Biochemist: The target is a gammaproteobacterial molybdopterin synthase catalytic subunit: MMSTRINCQVQHDDFDVAAVYQTLQQTPLCGAVVLFVGLVRQQFDGQLQALELEHYPQMTEKAMRKIAQEACERFDIHALEVIHRVGVLAPQDQIVLVGAAAPHRSDAFAAAQFLMDFLKNQVPIWKKVHVLEQGAPQAQWVDIKQSDIQAAARWQFQTT

The starting design is an 89-residue minibinder: MSEFQRSVNIKQVGGDRFAVFFEIEGKKAFADATKLSEDGDVVTLTITFKDLSMEVEIERIGNTNSYAVTDNAAEHLAIARRIVDRYNQ

The predicted pose of the binder on its target:
Amino acid sequence: MMSTRINCQVQHDDFDVAAVYQTLQQTPLCGAVVLFVGLVRQQFDGQLQALELEHYPQMTEKAMRKIAQEACERFDIHALEVIHRVGVLAPQDQIVLVGAAAPHRSDAFAAAQFLMDFLKNQVPIWKKVHVLEQGAPQAQWVDIKQSDIQAAARWQFQTT
Amino acid sequence: MSEFQRSVNIKQVGGDRFAVFFEIEGKKAFADATKLSEDGDVVTLTITFKDLSMEVEIERIGNTNSYAVTDNAAEHLAIARRIVDRYNQ
């Protein structure tokens, strides 16, 4: 039985998606690679200036690795990559990458979804939005779920 | 909301363990907290950083791992400032 390779990183610098893909693609005996990349979404009528992300050093990385290890226990995964950025990010910047290599696509999709769901709920990462209100800068730490729900609900009414 | 309540952000990280993030006047700090007691919907935490500690009442924000502080005592902000100063030494 081969051990699963897990890489979890919290970093300020951007990450190279193609390089991560190549690492996952080289995983032996895998027929599927799934990648998810989260981006800073432009919001607030185009007035979002930045998304600032913060983590609890060591604790956040440990929580990420615990969730990644749980994914490997639940799904047949041979390699996982989890990279989360912190610091000040602009609209369209990359925030998070989750990558899974597995023999079969069902496990790769499931692992990526599992990791993203638990990153939002069990890994301590704090989010501050920086917006311009009538030309004046405002900043507020937000709960990631509340900001996502409010933004999504507004667009749902417009698309129906 | 008080200045203290706005300066502190709490997330549950497992069981009775909580991670606390402070930002006061642009300075950031982190501390551990544990559940001291629970009475209905009100949870009391002990927040600890080195020799500094305080007790706060919190409530969960929706169905998330995030919690809001629901009490405010005069010493809370003062202790939080001391935690932030000590963390950044």

How does it sit?

Structural biologist: Every structure and outcome we discuss is computed, not measured. The binder lays three strands across the target. Its N9, K11, A19, F21 and F30 surround target W126, with Y56, P124 and W141 nearby. Binder E23 forms a salt bridge with target K128, and binder K28 with target E52 and E54. Binder residues 63 to 66 reach target N121, D143 and K145.

Biochemist: That design is our first template, the best so far, against which a variant is judged. Take I10N, A19S and N65D together. Binder I10 grazes target W126, A19 rests on Y56 and W126, and N65 hydrogen-bonds to the N121 backbone. Harmful or helpful?

Structural biologist: Very harmful, the predictions say. The variant finds no reliable placement on the target. Two nonpolar strand residues turn polar, which could disturb the fold or interface, but no single mutation can be blamed.

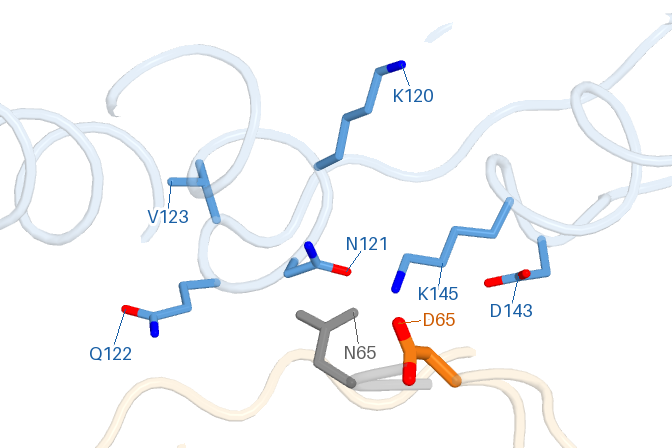
N65D overlaid on the earlier pose near target N121, D143 and K145, with the old side chain gray, the new orange and target residues blue. Dashes in these pictures mark polar contacts in a single prediction; the discussion ignores those that don't recur across predictions.

Biochemist: Next, N65D with K11Q and T64S. Binder K11 lies against target P124 and W126, and T64 against K145. Which way does binding move?

Structural biologist: Predicted binding stays about flat, so the template stands. Q11 keeps W126 and hydrogen-bonds to the target's I125 backbone, while S64 and D65 make only glancing contact. N65D is tolerated here, which suggests I10N or A19S caused the earlier trouble.

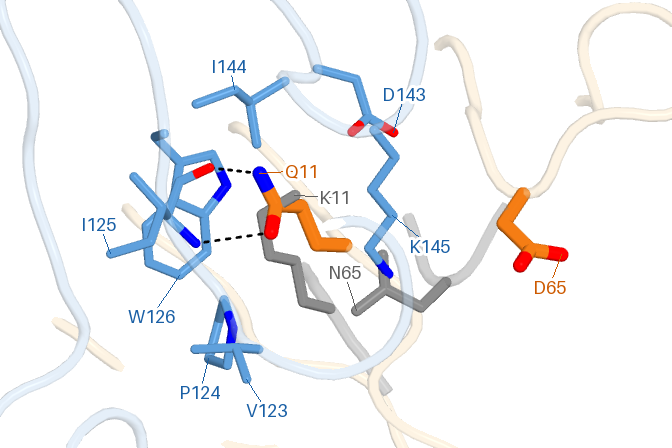
K11Q and N65D with target P124, I125, W126, D143 and K145.

Biochemist: Now F21L, D32P and T70L. Binder F21 touches target E54, W126 and W141, D32 hydrogen-bonds to Y56, and T70 has no lasting contact. What happens to recognition?

Structural biologist: Predicted recognition improves, and this becomes the template. L21 retains both tryptophans, P32 only brushes Y56, and L70 stays off the interface. Binder K28 gains contact with target W141, and N9 with I144. Perhaps the smaller leucine lets its neighbours settle closer, though this variant cannot separate the three mutations.

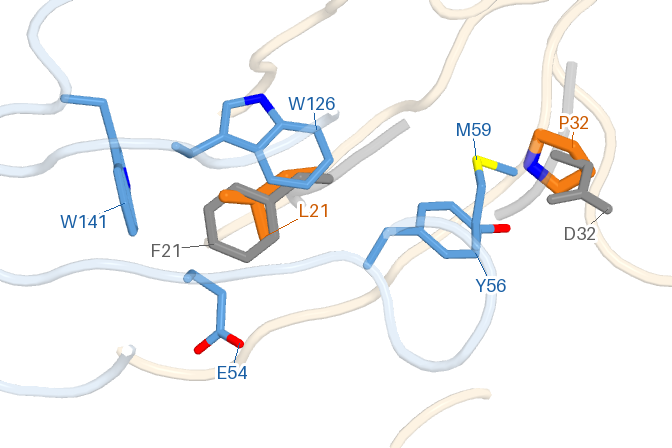
F21L and D32P with target E54, Y56, W126 and W141.

Biochemist: Binder I10 just skims target W126. With I10Y, is binding stronger or weaker?

Structural biologist: Weaker, as modelled, so we leave it behind. Tyrosine gets no better hold on W126, and neighbouring binder N9 loses its backbone hydrogen bond to W126 and its contact with I144. The ring may nudge the strand out of position.

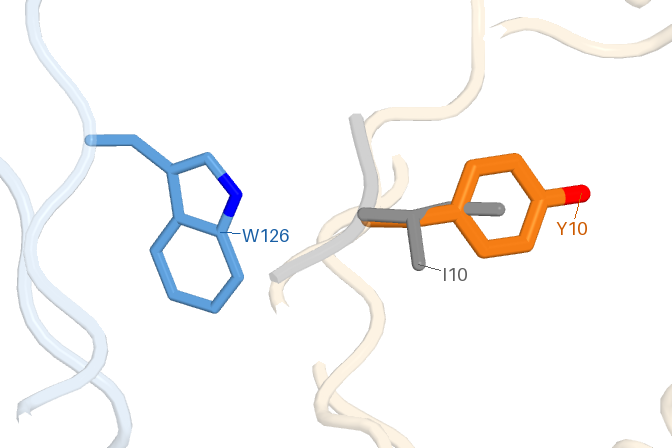
I10Y beside target W126.

Biochemist: Binder I61, in a loop, leans on target Q146. Does I61E outperform the template?

Structural biologist: No, it is predicted to underperform. The glutamate lands near target D143, and repulsion between the two negative charges is a likely cause. Binder N9 also loses some packing against W126 and I144.

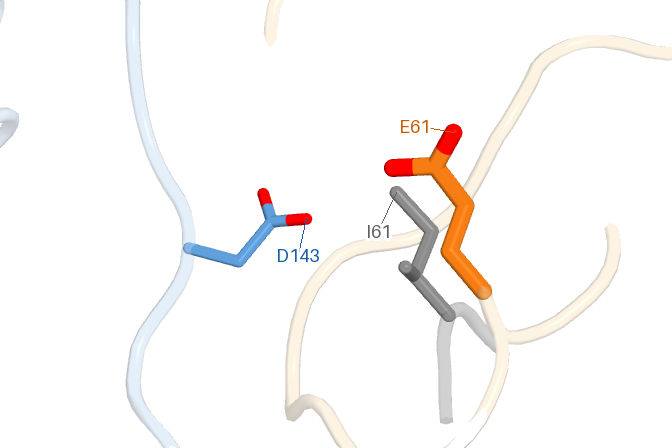
I61E near target D143, with the old binder overlaid on the new pose.

Biochemist: Binder N9 has that backbone hydrogen bond to target W126 and touches W126, W141 and I144. Does N9L hurt or help?

Structural biologist: It helps in the predictions and joins the template. L9 sits against both tryptophans, although the hydrogen bond and I144 contact drop away. A hydrocarbon side chain probably suits those broad rings better than an amide, which must shed water to be buried.

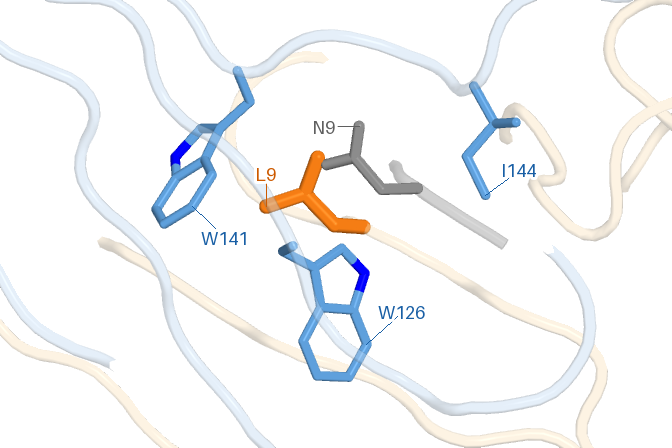
N9L with target W126, W141 and I144.

Biochemist: Binder F30 spans target E54, H55, Y56, P57 and W126. Where does F30I take binding?

Structural biologist: Steeply downward, by the prediction, so F30 stays. Isoleucine retains only Y56, the binder shifts, and its K28 no longer lies against target E54. A short, branched side chain seemingly cannot cover the surface that the flat ring does.

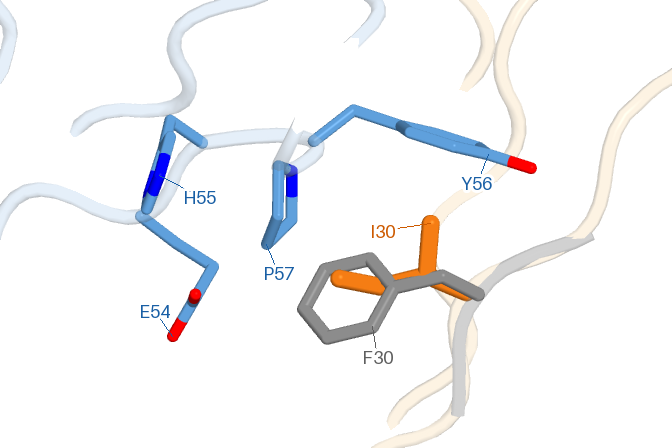
F30I with target E54, H55, Y56 and P57, the old binder overlaid on the new pose.

Biochemist: In this template, binder A19 nestles among target Y56, M59, P124 and W126. How does A19I affect recognition?

Structural biologist: Modelled recognition suffers badly. I19 reaches Y56, M59 and W126 but loses P124. Binder L21 and K28 also lose packing against target E54, and F30 against P57. I infer that the space fits a methyl group, and the extra bulk props the surfaces apart.

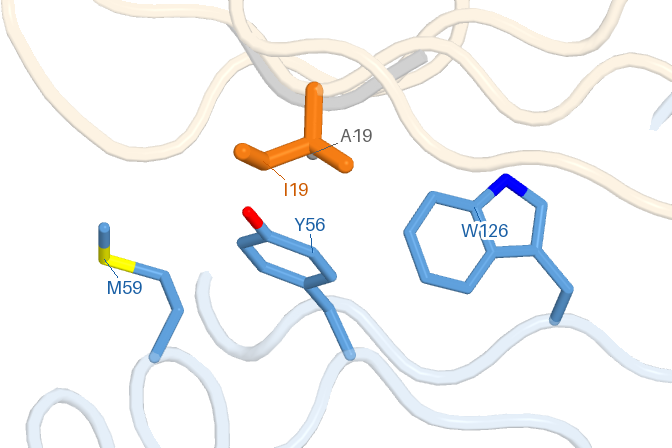
A19I with target Y56, M59 and W126, the old binder overlaid on the new pose.

Biochemist: Consider A19D, F30L and S66D. Binder A19 and F30 have the contacts just described, and S66 now only grazes target D143. Stronger or weaker?

Structural biologist: Predicted to be far weaker, with no dependable docking arrangement. The variant puts a charge in a nonpolar spot, removes the ring at 30 and adds an acid near D143. Any of these could contribute, and none is kept.

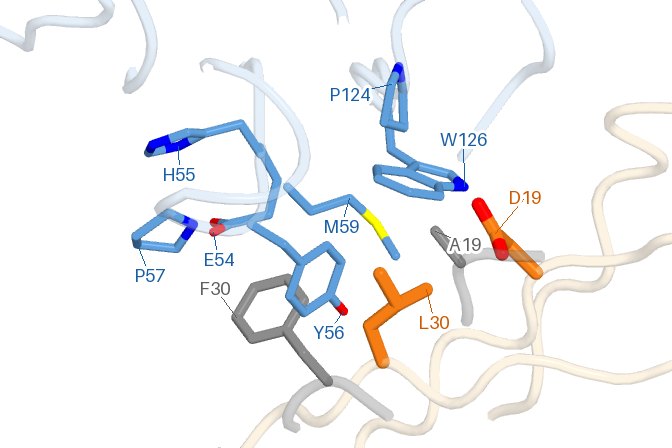
F30L and A19D with target E54, Y56, P57, M59, P124 and W126.

Biochemist: Binder L21 currently meets target E54, W126 and W141. Does restoring phenylalanine with L21F beat the template?

Structural biologist: No, its predicted binding falls far short. F21 touches the same three residues, but binder K28 loses its packing against E54 and W141, as though the ring crowds it out. This isolates position 21 and suggests F21L contributed to the earlier gain.

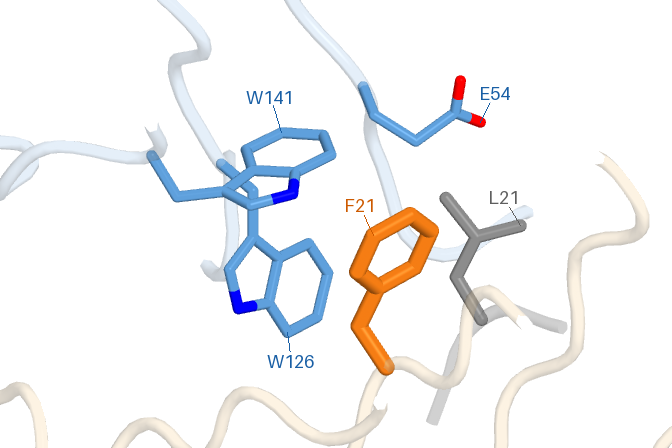
L21F with target E54, W126 and W141.

Biochemist: Binder I61 now rests against target D143. Is I61L harmful or helpful?

Structural biologist: Neither, going by the predictions, so I61 remains. Leucine only skims D143 and Q146. Set beside I61E, this suggests that avoiding negative charge matters more here than the exact nonpolar shape.

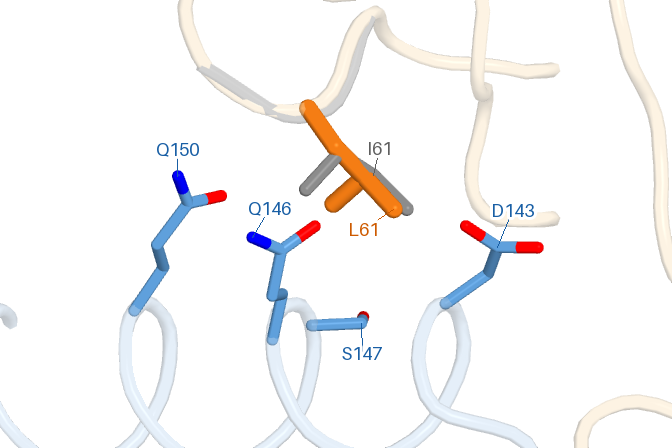
I61L near target D143 and Q146, with the old binder overlaid on the new pose.

Biochemist: Binder R17 makes faint contact with target M59. Which direction does binding go with R17W?

Structural biologist: Essentially nowhere, as computed, and the template is unchanged. Tryptophan settles onto M59, but binder V13 loses that same partner and L21 loses target E54. The gain and losses may cancel.

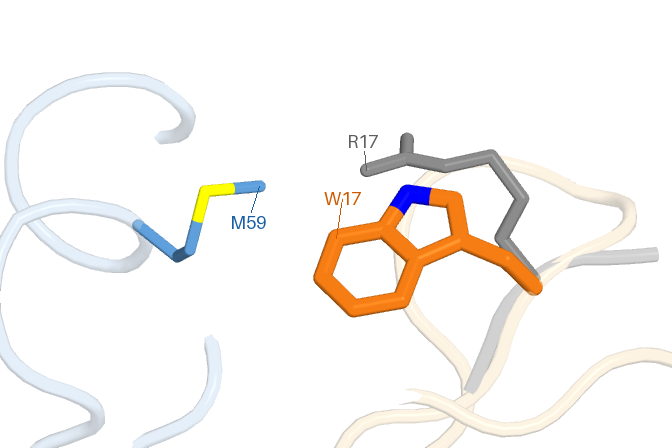
R17W beside target M59, with the old binder overlaid on the new pose.

Biochemist: Then V20L, E23Q and A31L. Binder V20 brushes target Y56 and W126, and A31 brushes Y56. E23 pairs with K128, hydrogen-bonds to and rests on W141, and lies near the like-charged E52. How does recognition fare?

Structural biologist: It suffers greatly in the model, so all three are dropped. L20 remains marginal, and L31 gains a backbone hydrogen bond to Y56. Q23 keeps the W141 hydrogen bond but loses the salt bridge, while binder K28 loses its bridge to E52 and its packing against E54 and W141. A disrupted charge network is plausible, though the leucines could share the blame.

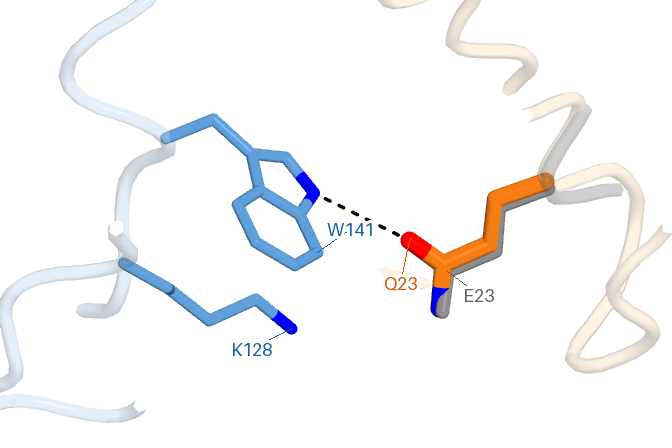
E23Q with target K128 and W141, the old binder overlaid on the new pose.

Biochemist: Binder K28 forms salt bridges with target E52 and E54 and lies against E54 and W141. Is K28R stronger or weaker?

Structural biologist: Stronger, in the prediction, and it enters the template. Arginine keeps both bridges and the W141 contact, despite coming near the positive target K128. Its broad, flat guanidinium group may engage two carboxylates beside an aromatic ring better than lysine's amine can.

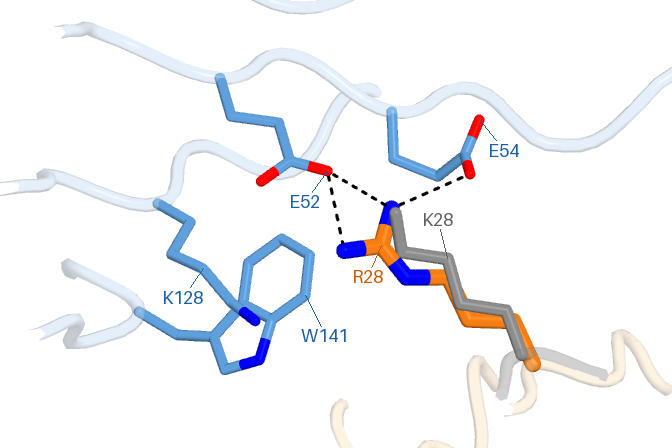
K28R with target E52, E54, K128 and W141.

Biochemist: Binder E23 still bridges to target K128, and both hydrogen-bonds to and leans on W141. Does E23D outperform the template?

Structural biologist: No, they are predicted to perform alike, so E23 stays. Aspartate preserves all those interactions, suggesting that either length of acid can serve.

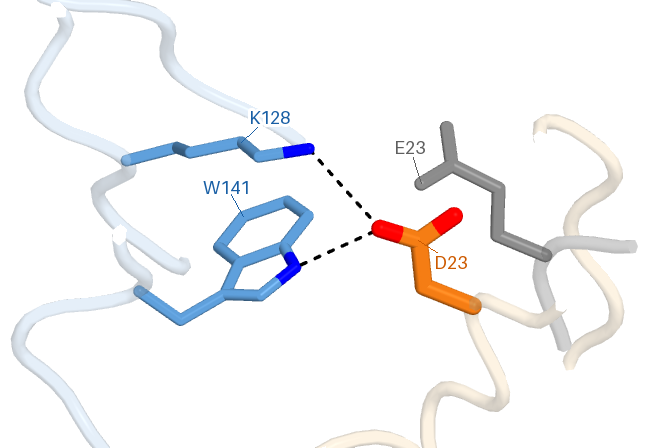
E23D with target K128 and W141.

Biochemist: Which design comes out best overall?

Structural biologist: The one carrying N9L, F21L, K28R, D32P and T70L. Its predicted binding is far better than the starting design's, and its interface is modelled with confidence, although D32P and T70L have no individual evidence behind them. Its sequence is: MSEFQRSVLIKQVGGDRFAVLFEIEGKRAFAPATKLSEDGDVVTLTITFKDLSMEVEIERIGNTNSYAVLDNAAEHLAIARRIVDRYNQ

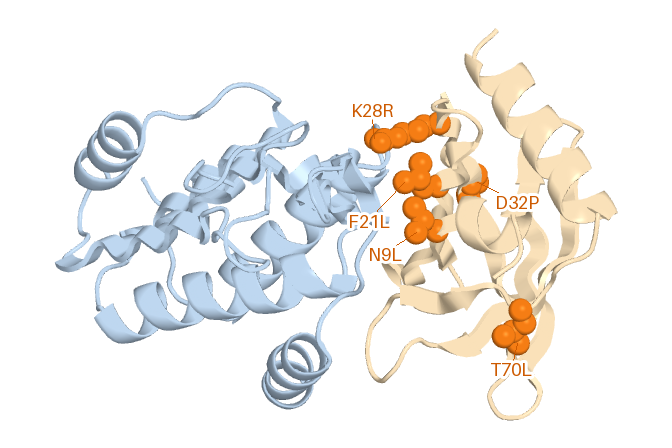
The final complex, with the target pale blue, the binder pale orange and side chains that differ from the start as orange spheres.

Biochemist: So what does this target want from a binder?

Structural biologist: The predictions favor a closely fitted nonpolar patch over target W126, W141 and Y56. On the binder, that means leucines at 9 and 21, a small alanine at 19 and a phenylalanine ring at 30, with K11 and V13 covering target P124. Beside the patch, they favor complementary charges: arginine at 28 for target E52 and E54, and either acid at 23 for target K128. They disfavor extra bulk at binder positions 19 and 21, tyrosine at 10, losing the ring at 30, and an acid at 61 facing target D143.